The target is a bacterial GIY-YIG nuclease family protein, or possibly one domain of it: MAWVYILRCADGSYYVGSTRNLAARVDQHNAGSGATYTRTRRPVELVFFEETDSIAEAYAWEKRIQGWSRVKREALIRRDFEGLKGLGKHRVEPG

The starting binder is a nanobody (VHH): QVQLQESGGGLVQAGGSLRLSCAASGNISGGDPMGWYRQAPGKEREFVAAINGSGITLYADSVKGRFTISRDNAKNTVYLQMNSLKPEDTAVYYCASLSRNYWGQGTQVTVSS

Predicted starting complex, target first:
């Protein structure tokens, strides 16, 4: 079991990650021991998370989401896609 | 504006149970992840549990198997069922809208030995 997730940083930017233990990872980010990017942009807020069957799948989703526009990531956060299994079939809804 | 109000805290003996409620007022969508945090005196606020819009739940290791988070979107309410309570669970419990950075004022849970 693994997780793909999105944090909103204090400067309004997003951080996308994957992990085997999401609760511990979010604590690490806010403690300043998570990643260089988030350490200087704390506090961070978990705004999206989904479970995957494997860390390889979570990492694949991480890389895919990292290539998305901010608008598309925000649409995912608002749950317009009904989770990850519907992602390939849906489009970002016009605002 | 969204306001979050926790209730259901109190004093309970070890091994007992409590159910916390978090009522949201305002425009909070059923797709927003919601969560519970707690802070004991002299300690940092720590994550307890979260539920996302798909109903997927996430728990801190210290509460897994004992606590259950759920939500009722019709009532704009999130619940935390706390079973098998331990003195170490004593804290002020805060409800939060994770995506919108809204926090409640907290409800005290005290577990006596």
């Amino acid at each position: 079991m693994a997780w793909v997730y999105i944090l909103r940083c204090a400067d309004g930017s997003y951080y996308v990650g994957s992990t085997r233990n999401l609760a511990a990872r979010v604590d690490q980010h806010n403690a300043g021991s998570g990643a260089t990017y988030t350490r200087t942009r704390r506090p961070v807020e978990l705004v999206f998370f989904e479970e995957t069957d494997s860390i390889a799948e979570a990492y694949a989703w991480e890389k895919r989401i990292q290539g998305w526009s901010r608008v598309k990531r925000e649409a995912l956060i608002r749950r317009d896609f009904e989770g990850l299994k519907g992602l390939g079939k849906h489009r970002v809804e016009p605002g | 504006q969204v306001q979050l109000q926790e209730s259901g805290g109190g004093l309970v003996q070890a091994g007992g149970s409590l159910r916390l409620s978090c009522a949201a007022s305002g425009n909070i969508s059923g797709g927003d992840p919601m969560g519970w945090y707690r802070q004991a005196p002299g300690k940092e606020r720590e994550f307890v549990a979260a539920i996302n819009g798909s109903g997927i739940t996430l728990y801190a290791d210290s509460v897994k198997g004992r606590f259950t988070i759920s939500r009722d979107n019709a009532k704009n309410t999130v619940y935390l069922q706390m079973n098998s309570l331990k003195p170490e669970d004593t804290a002020v419990y805060y409800c939060a809208s994770l995506s919108r950075n809204y926090w409640g004022q907290g409800t005290q849970v005290t577990v006596s030995s």

The site lies on the target's β-strands, around the aromatic residues W3 and F49, with helices and loops at its margins. The nanobody initially engages it mostly through CDR2. Binder A50 and N52 rest against target F49, and N52 also hydrogen-bonds to that residue's backbone. Binder S54, I56 and L58 make neighboring contacts, while S99 reaches in from CDR3.

Nothing here is measured in a laboratory: every structure and every outcome is a computed prediction. Numbering runs sequentially along each chain and follows no antibody scheme. Residues belong to the binder unless identified as the target's. Each design is made from the running best and compared with it.

## Design 1: I56V/L58I

In CDR2, I56 lies against target W3, and L58 against target L22, A23 and F49. With I56V/L58I the prediction is essentially unchanged, so the starting sequence remains the running best. V56 now meets target F49 and E51, while I58 covers target W3, L22 and F49. Similar aliphatic side chains seem able to share this largely hydrophobic patch in more than one way.

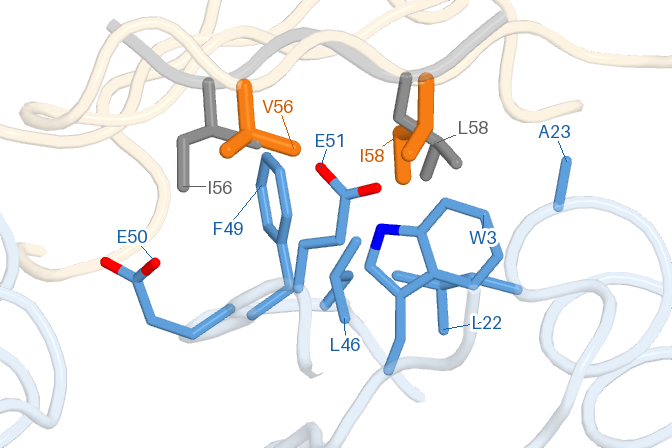
I56V/L58I, with old side chains in gray, new ones in orange, and target residues including W3, L22 and F49 in blue. Each close-up shows one of several predicted models, with close polar atoms joined by dashes; some don't hold up in repeat predictions, and the text doesn't count them.

## Design 2: S99P/N101S

S99P/N101S alters CDR3, where the S99 backbone hydrogen-bonds to target R8 and N101 grazes target R8 and E45. The pair is predicted to be tolerated, without benefit, and is not kept. Proline preserves the backbone bond and adds packing on target I77, and S101 bonds to target R8. These extra contacts do not explain why nothing improves.

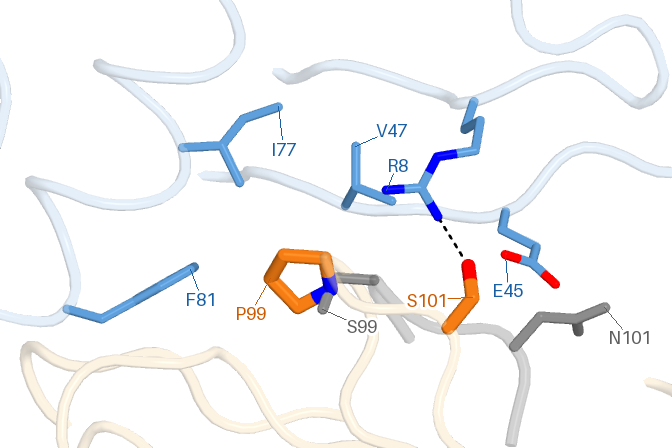
S99P/N101S beside target R8, E45, V47 and I77.

## Design 3: L98I/S99V

L98 only brushes target R8, L46 and V47, next to the backbone bond between S99 and target R8. L98I/S99V is disfavored by the calculation and dropped. No reliable binding geometry emerges. Two adjacent β-branched residues may restrict the shape of CDR3, though their effects cannot be separated.

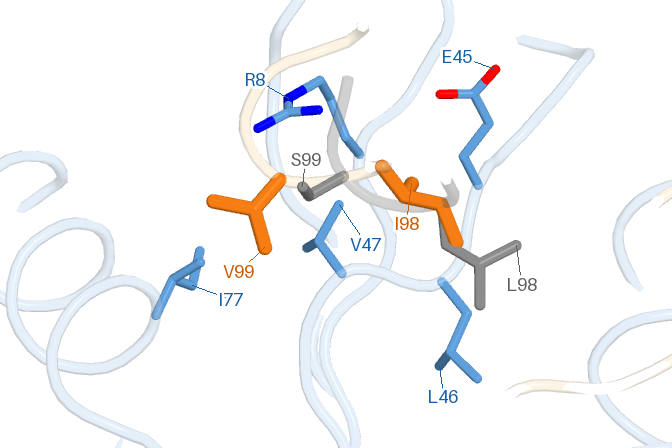
L98I/S99V with target R8, L46, V47 and I77.

## Design 4: L58F/R100Q

L58F/R100Q replaces the leucine on target L22, A23 and F49, along with a CDR3 arginine that has no consistent partner. This design comes out behind in the prediction, and its placement on the target is uncertain. A rigid ring may fit poorly where leucine and isoleucine are accommodated, but the loss of the arginine could also matter.

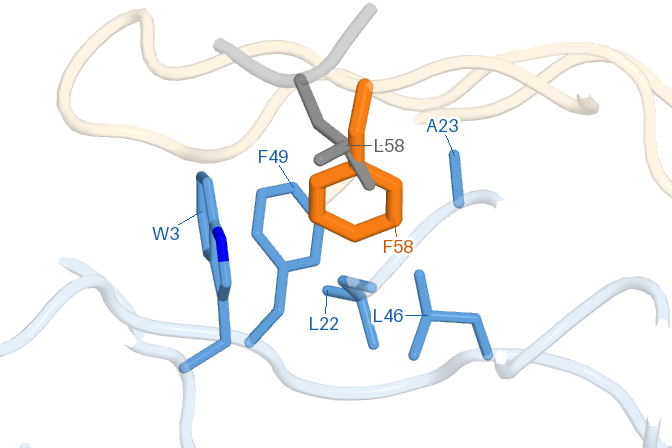
L58F among target W3, L22, A23 and F49.

## Design 5: S54A/N101S

The hydroxyl-bearing S54 hydrogen-bonds to target E50, whereas N101 makes only glancing contact with target R8 and E45. S54A/N101S comes out level with the running best, which stays in place. A54 loses the bond and skims target residues 80 to 83, and L58 leaves target A23. Meanwhile S101 bonds to target E45, and D61 to target N21. Either the bond at 54 is dispensable or the new ones compensate.

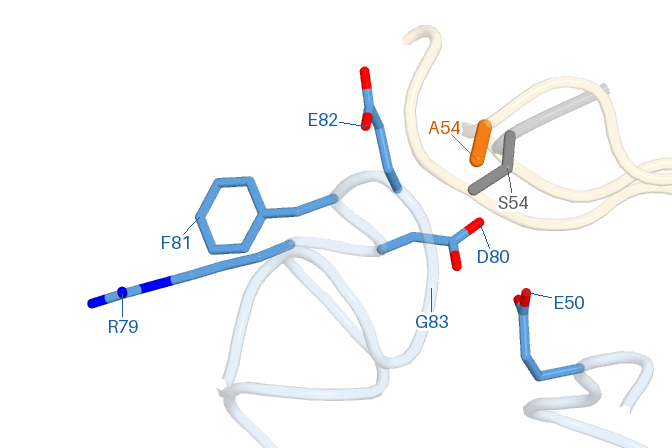
S54A near target E50 and the target segment from R79 to G83.

## Design 6: I51V/S99K

I51V/S99K shortens a CDR2 residue that scarcely reaches target F49 and replaces the serine whose backbone binds target R8. The modelled interface deteriorates, leaving no dependable pose. Lysine would bring a positive charge close to that arginine, so repulsion is plausible, although the swap is not tested alone.

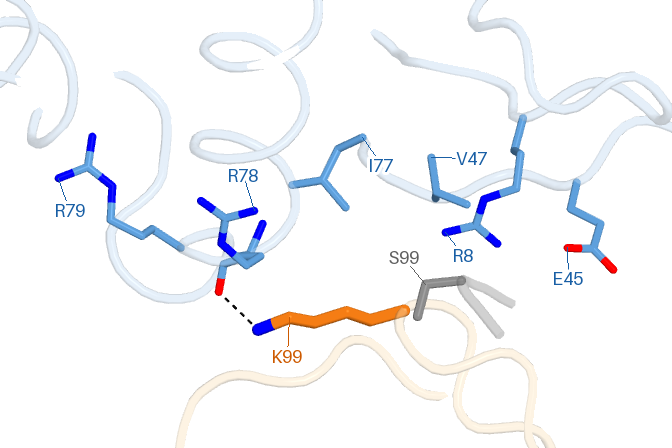
S99K with target R8, E45, I77, R78 and R79.

## Design 7: G31S/I56N

G31 in CDR1 lightly contacts target R79, and I56 rests on target W3. G31S/I56N is favored by the calculation and becomes the running best. N56 still packs on target W3 and adds a hydrogen bond to the backbone of target E51, while S31 merely grazes target R79 and F81. The contacts suggest that an amide suits a position between an aromatic ring and an available strand backbone, but a contribution from S31 cannot be excluded.

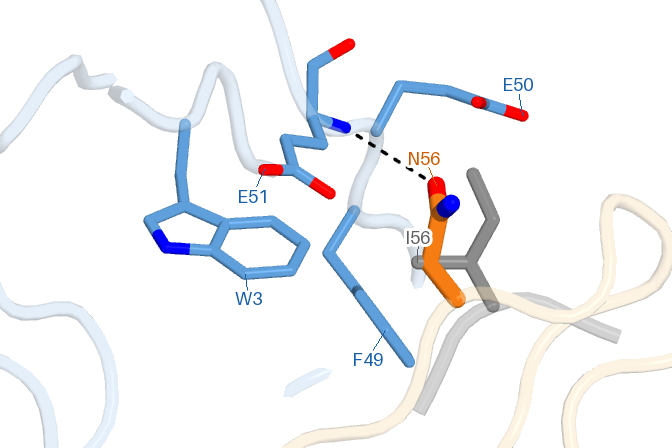
I56N beside target W3, F49, E50 and E51.

## Design 8: P33D/N101Y

P33D/N101Y changes two marginal contacts: P33 in CDR1 is at the fringe of target V47 and F49, and N101 at the fringe of target R8 and E45. The modelled interface improves greatly, and both swaps are carried forward. D33 forms a salt bridge with target R79, and Y101 packs against target R8. Packing also appears between L58 and target F49, and between L98 and target L46 and V47. A complementary charge on one loop and a broad ring on another probably secure two sides of the site, with the share of each unknown.

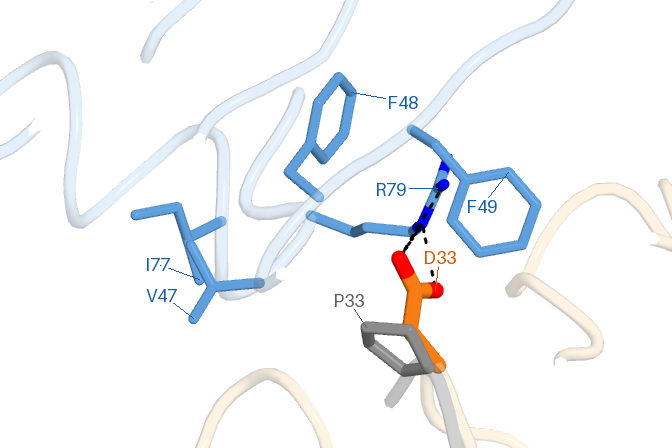
P33D with target V47, F49 and R79.

## Design 9: D33W/S54Q

D33 pairs with target R79, and S54 bonds to target E50. D33W/S54Q is predicted to be severely damaging, and the nanobody can no longer be placed with confidence. Tryptophan cannot supply the salt bridge, and glutamine may be too long for a position that accepts serine or alanine.

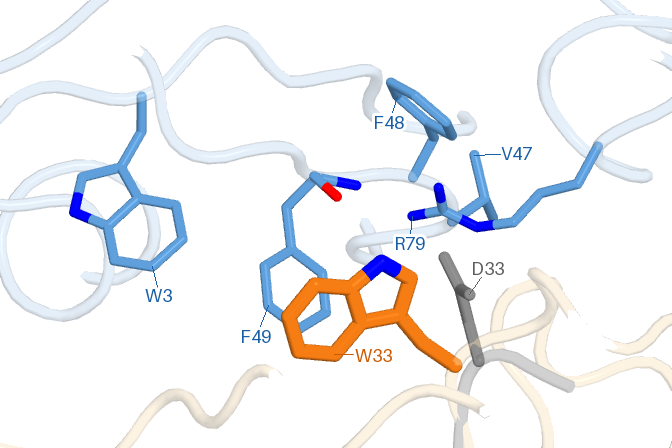
D33W laid onto the earlier design's pose, near target V47, F49 and R79.

## Design 10: N52L/L58W

N52L/L58W acts on the center of the site, where N52 packs on target F49 and bonds to its backbone, and L58 touches target L22 and F49. The design falls far behind in the prediction, with no trustworthy arrangement of the complex. Leucine lacks the hydrogen-bonding amide of asparagine, and tryptophan may crowd position 58, as suspected for phenylalanine. Either could account for the loss.

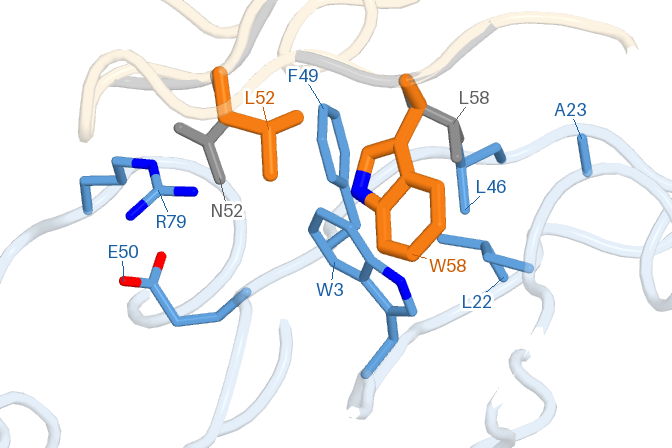
N52L/L58W superimposed on the earlier design's pose, with target W3, L22, F49 and E50.

## Design 11: S31F/S99P

In the running best, S31 has no lasting contact and S99 lies against target I77. S31F/S99P comes out ahead in the prediction and is adopted. P99 packs on target V47 and I77 and makes a backbone hydrogen bond to target R8, while F31 finds no steady partner. Y101 gains packing and a backbone bond at target L46, and L58 trades target F49 for target W3. L98 loses its packing on target L46, and framework R45 loses a salt bridge to target E45.

Proline may fill a small hydrophobic recess while stiffening CDR3. It brought no gain in design 2, however, so the benefit may depend on Y101 or other intervening swaps, or may involve F31.

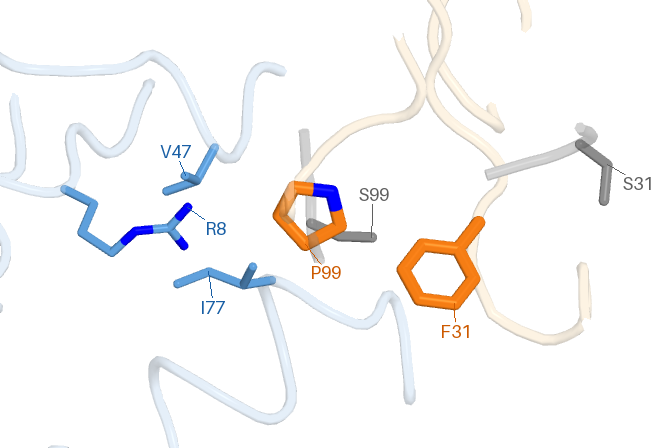
S31F/S99P, shown with target R8, V47 and I77.

## Design 12: N56H/L98H

N56 packs on target W3 and E51 and bonds to the latter's backbone, while L98 just reaches target L46 and F49. The calculation strongly disfavors N56H/L98H and yields no credible pose. An imidazole may fail to reproduce the amide's bonding geometry at 56, and may be too polar for the surroundings of 98.

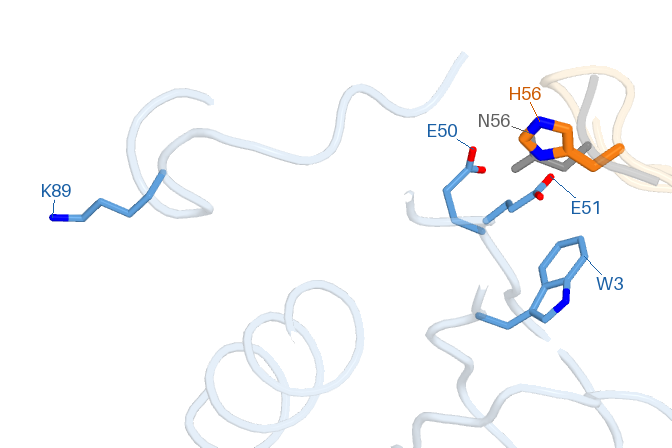
N56H near target W3, E50, E51 and K89.

## Design 13: A50L/I51V

A50L/I51V involves two neighbors of target F49: A50 packs against it and I51 hardly meets it. The modelled interface neither improves nor deteriorates, so the running best is retained. Both positions keep their roles. Elsewhere F31 gains contact with target R79 and P94, and D33 with target F49, while L58 leaves target W3. Position 50 apparently has room for a larger aliphatic group, with no evident reward for filling it.

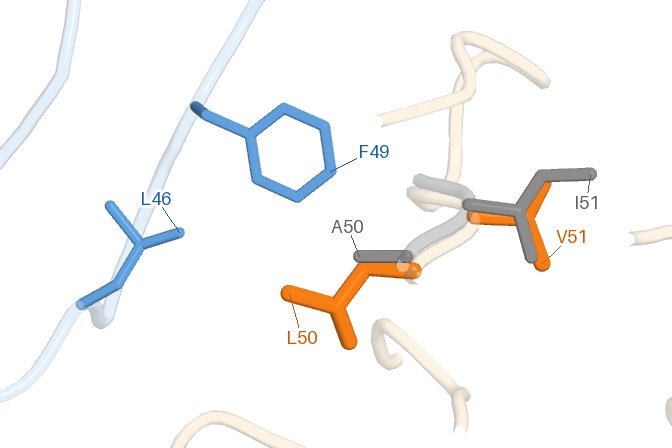
A50L/I51V beside target L46 and F49.

## Design 14: D33S/Y101G

D33 both packs and pairs with target R79. Y101 lies on target E45 and L46 and bonds to the latter's backbone. With D33S/Y101G, the modelled interface deteriorates sharply. S33 only skims target F49, and G101 only skims target E45. The likely cause is the joint removal of the salt bridge and the tyrosine's contacts, at the same two positions changed in design 8.

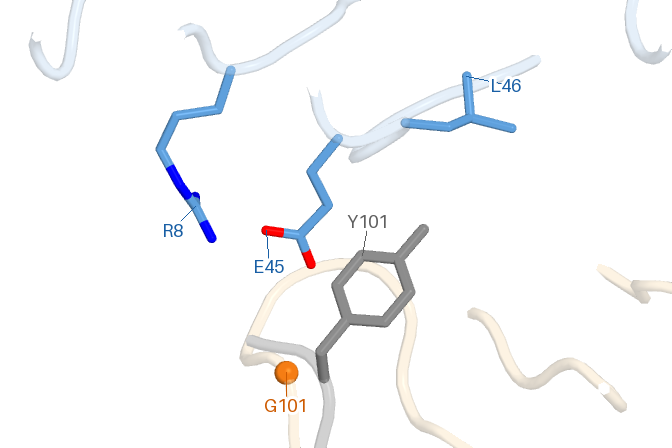
Y101G with target R8, E45 and L46.

## Design 15: T57L/P99M

T57L/P99M replaces a CDR2 threonine at the edge of target W3 and the proline that engages target R8, V47 and I77. It is predicted to be highly damaging. The nanobody shifts on the target: M99 packs on target F48 and W61, L57 has no stable contact, and Y101 loses its hold on target E45 and L46. The long, flexible methionine may reach a different hydrophobic patch at the expense of the existing CDR3 contacts.

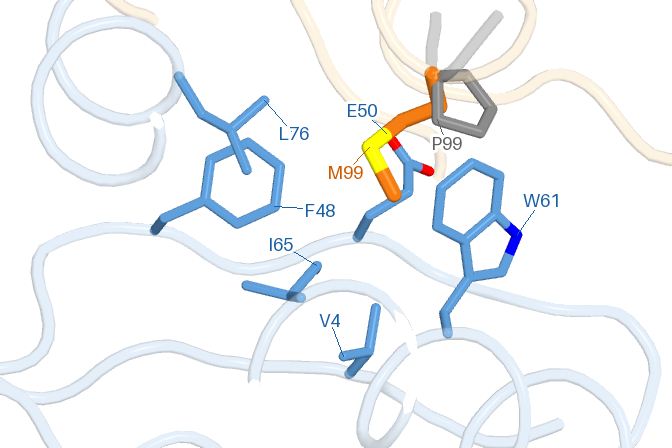
P99M with the old binder laid onto the new pose, among target F48, W61, I65 and L76.

## Design 16: A50W/P99M

A50 sits on target F49, and P99 sits on target V47 and I77 with its backbone bonded to target R8. A50W/P99M comes out far behind, and the prediction settles on no clear pose. Tryptophan may exceed the space that accommodates leucine at 50. A second large loss with P99M also casts suspicion on methionine, though neither design isolates it.

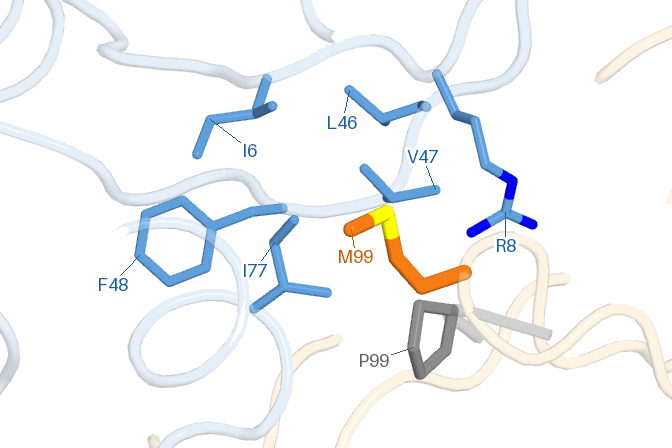
P99M placed on the earlier design's pose, near target R8, V47 and I77.

## Design 17: D33S/Y101S

D33S/Y101S puts serine in place of both the aspartate paired with target R79 and the tyrosine on target E45 and L46. The pair is heavily disfavored by the calculation. S33 scarcely reaches target R79, and S101 has no regular partner. S54 gains a bond to target R79, and L58 and L98 settle on target F49, but framework F47 leaves target A23 and L58 leaves target W3. As with design 14, small neutral residues appear unable to replace the charge and the ring.

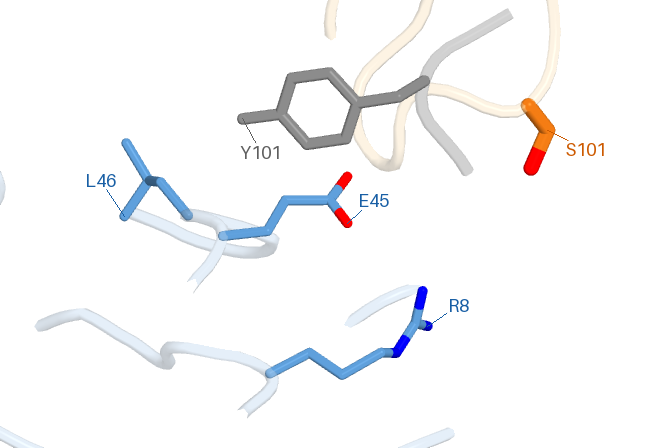
Y101S beside target R8, E45 and L46.

## Design 18: S54E/T57L

S54 hydrogen-bonds to target E50, and T57 brushes target W3. After S54E/T57L the modelled interface deteriorates greatly, and the binding geometry is unresolved. Glutamate would put one carboxylate near another. Since neutral glutamine at 54 also accompanies a large loss, length may matter as well as charge. T57L, present in design 15 too, could share the responsibility.

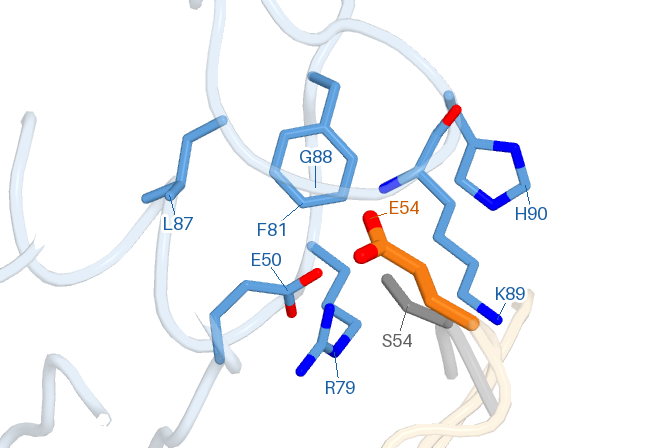
S54E overlaid on the earlier design's pose, with target E50, R79, F81 and K89.

## Design 19: G53S/Y101N

G53S/Y101N changes a CDR2 glycine in slight contact with target R79 and returns the tyrosine on target E45 and L46 to asparagine. The design comes out behind in the prediction and is set aside. S53 bonds to target R79, but N101 only grazes target E45. Packing is redistributed: D32 meets target R79 as N52 leaves it, L58 moves from target W3 to target F49, L98 gains target V47, and F47 loses target A23. With D33 still present, the result suggests that the tyrosine matters in itself, although G53S may carry its own cost.

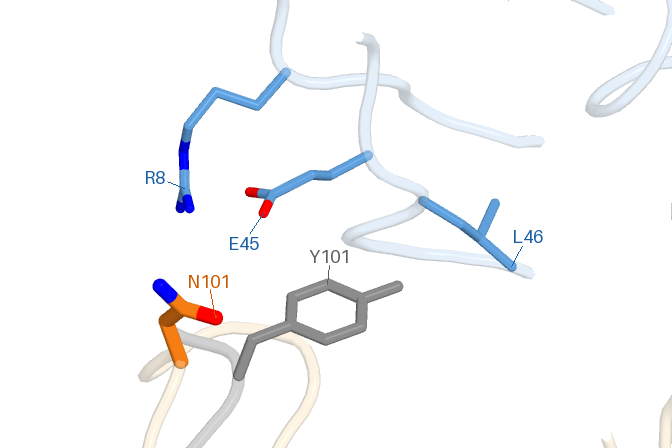
Y101N near target R8, E45 and L46.

## What the target asks of a binder

The overall best is design 11, which carries G31F/P33D/I56N/S99P/N101Y relative to the start. It comes out far ahead of the starting nanobody in the prediction, and its interface is modelled with confidence.

Its sequence is: QVQLQESGGGLVQAGGSLRLSCAASGNISGFDDMGWYRQAPGKEREFVAAINGSGNTLYADSVKGRFTISRDNAKNTVYLQMNSLKPEDTAVYYCASLPRYYWGQGTQVTVSS

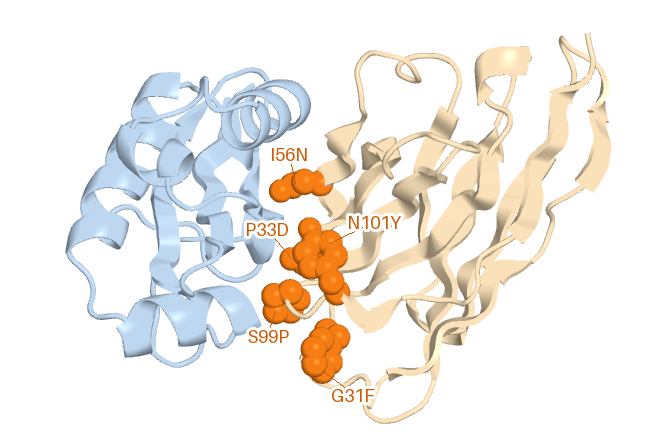
The whole final complex, with the target in pale blue, the binder in pale orange, and side chains that differ from the start as orange spheres.

The predictions favor a CDR2 that combines modest side chains with hydrogen bonds to the target's strand backbone. N52 bonds to target F49 and E50, and N56 bonds to target E51 while packing on target W3. Around these amides, alanine or leucine suits position 50, serine or alanine position 54, and leucine or isoleucine position 58. Framework F47 adds packing on target A23.

On the flanks, the predictions favor an aspartate at 33 opposite target R79, a compact proline at 99 against target V47 and I77 with its backbone bonded to target R8, and a tyrosine at 101 over target E45 and L46. F31 is carried along without a steady contact.

The disfavored designs point to what to avoid: large aromatics at 50 or 58, long side chains at 54, loss of the amide at 52, histidines at 56 and 98, valine, lysine or methionine at 99, and removal of the acid at 33 or the ring at 101. Because every swap is tested alongside another, each of these preferences remains an inference about predicted binding.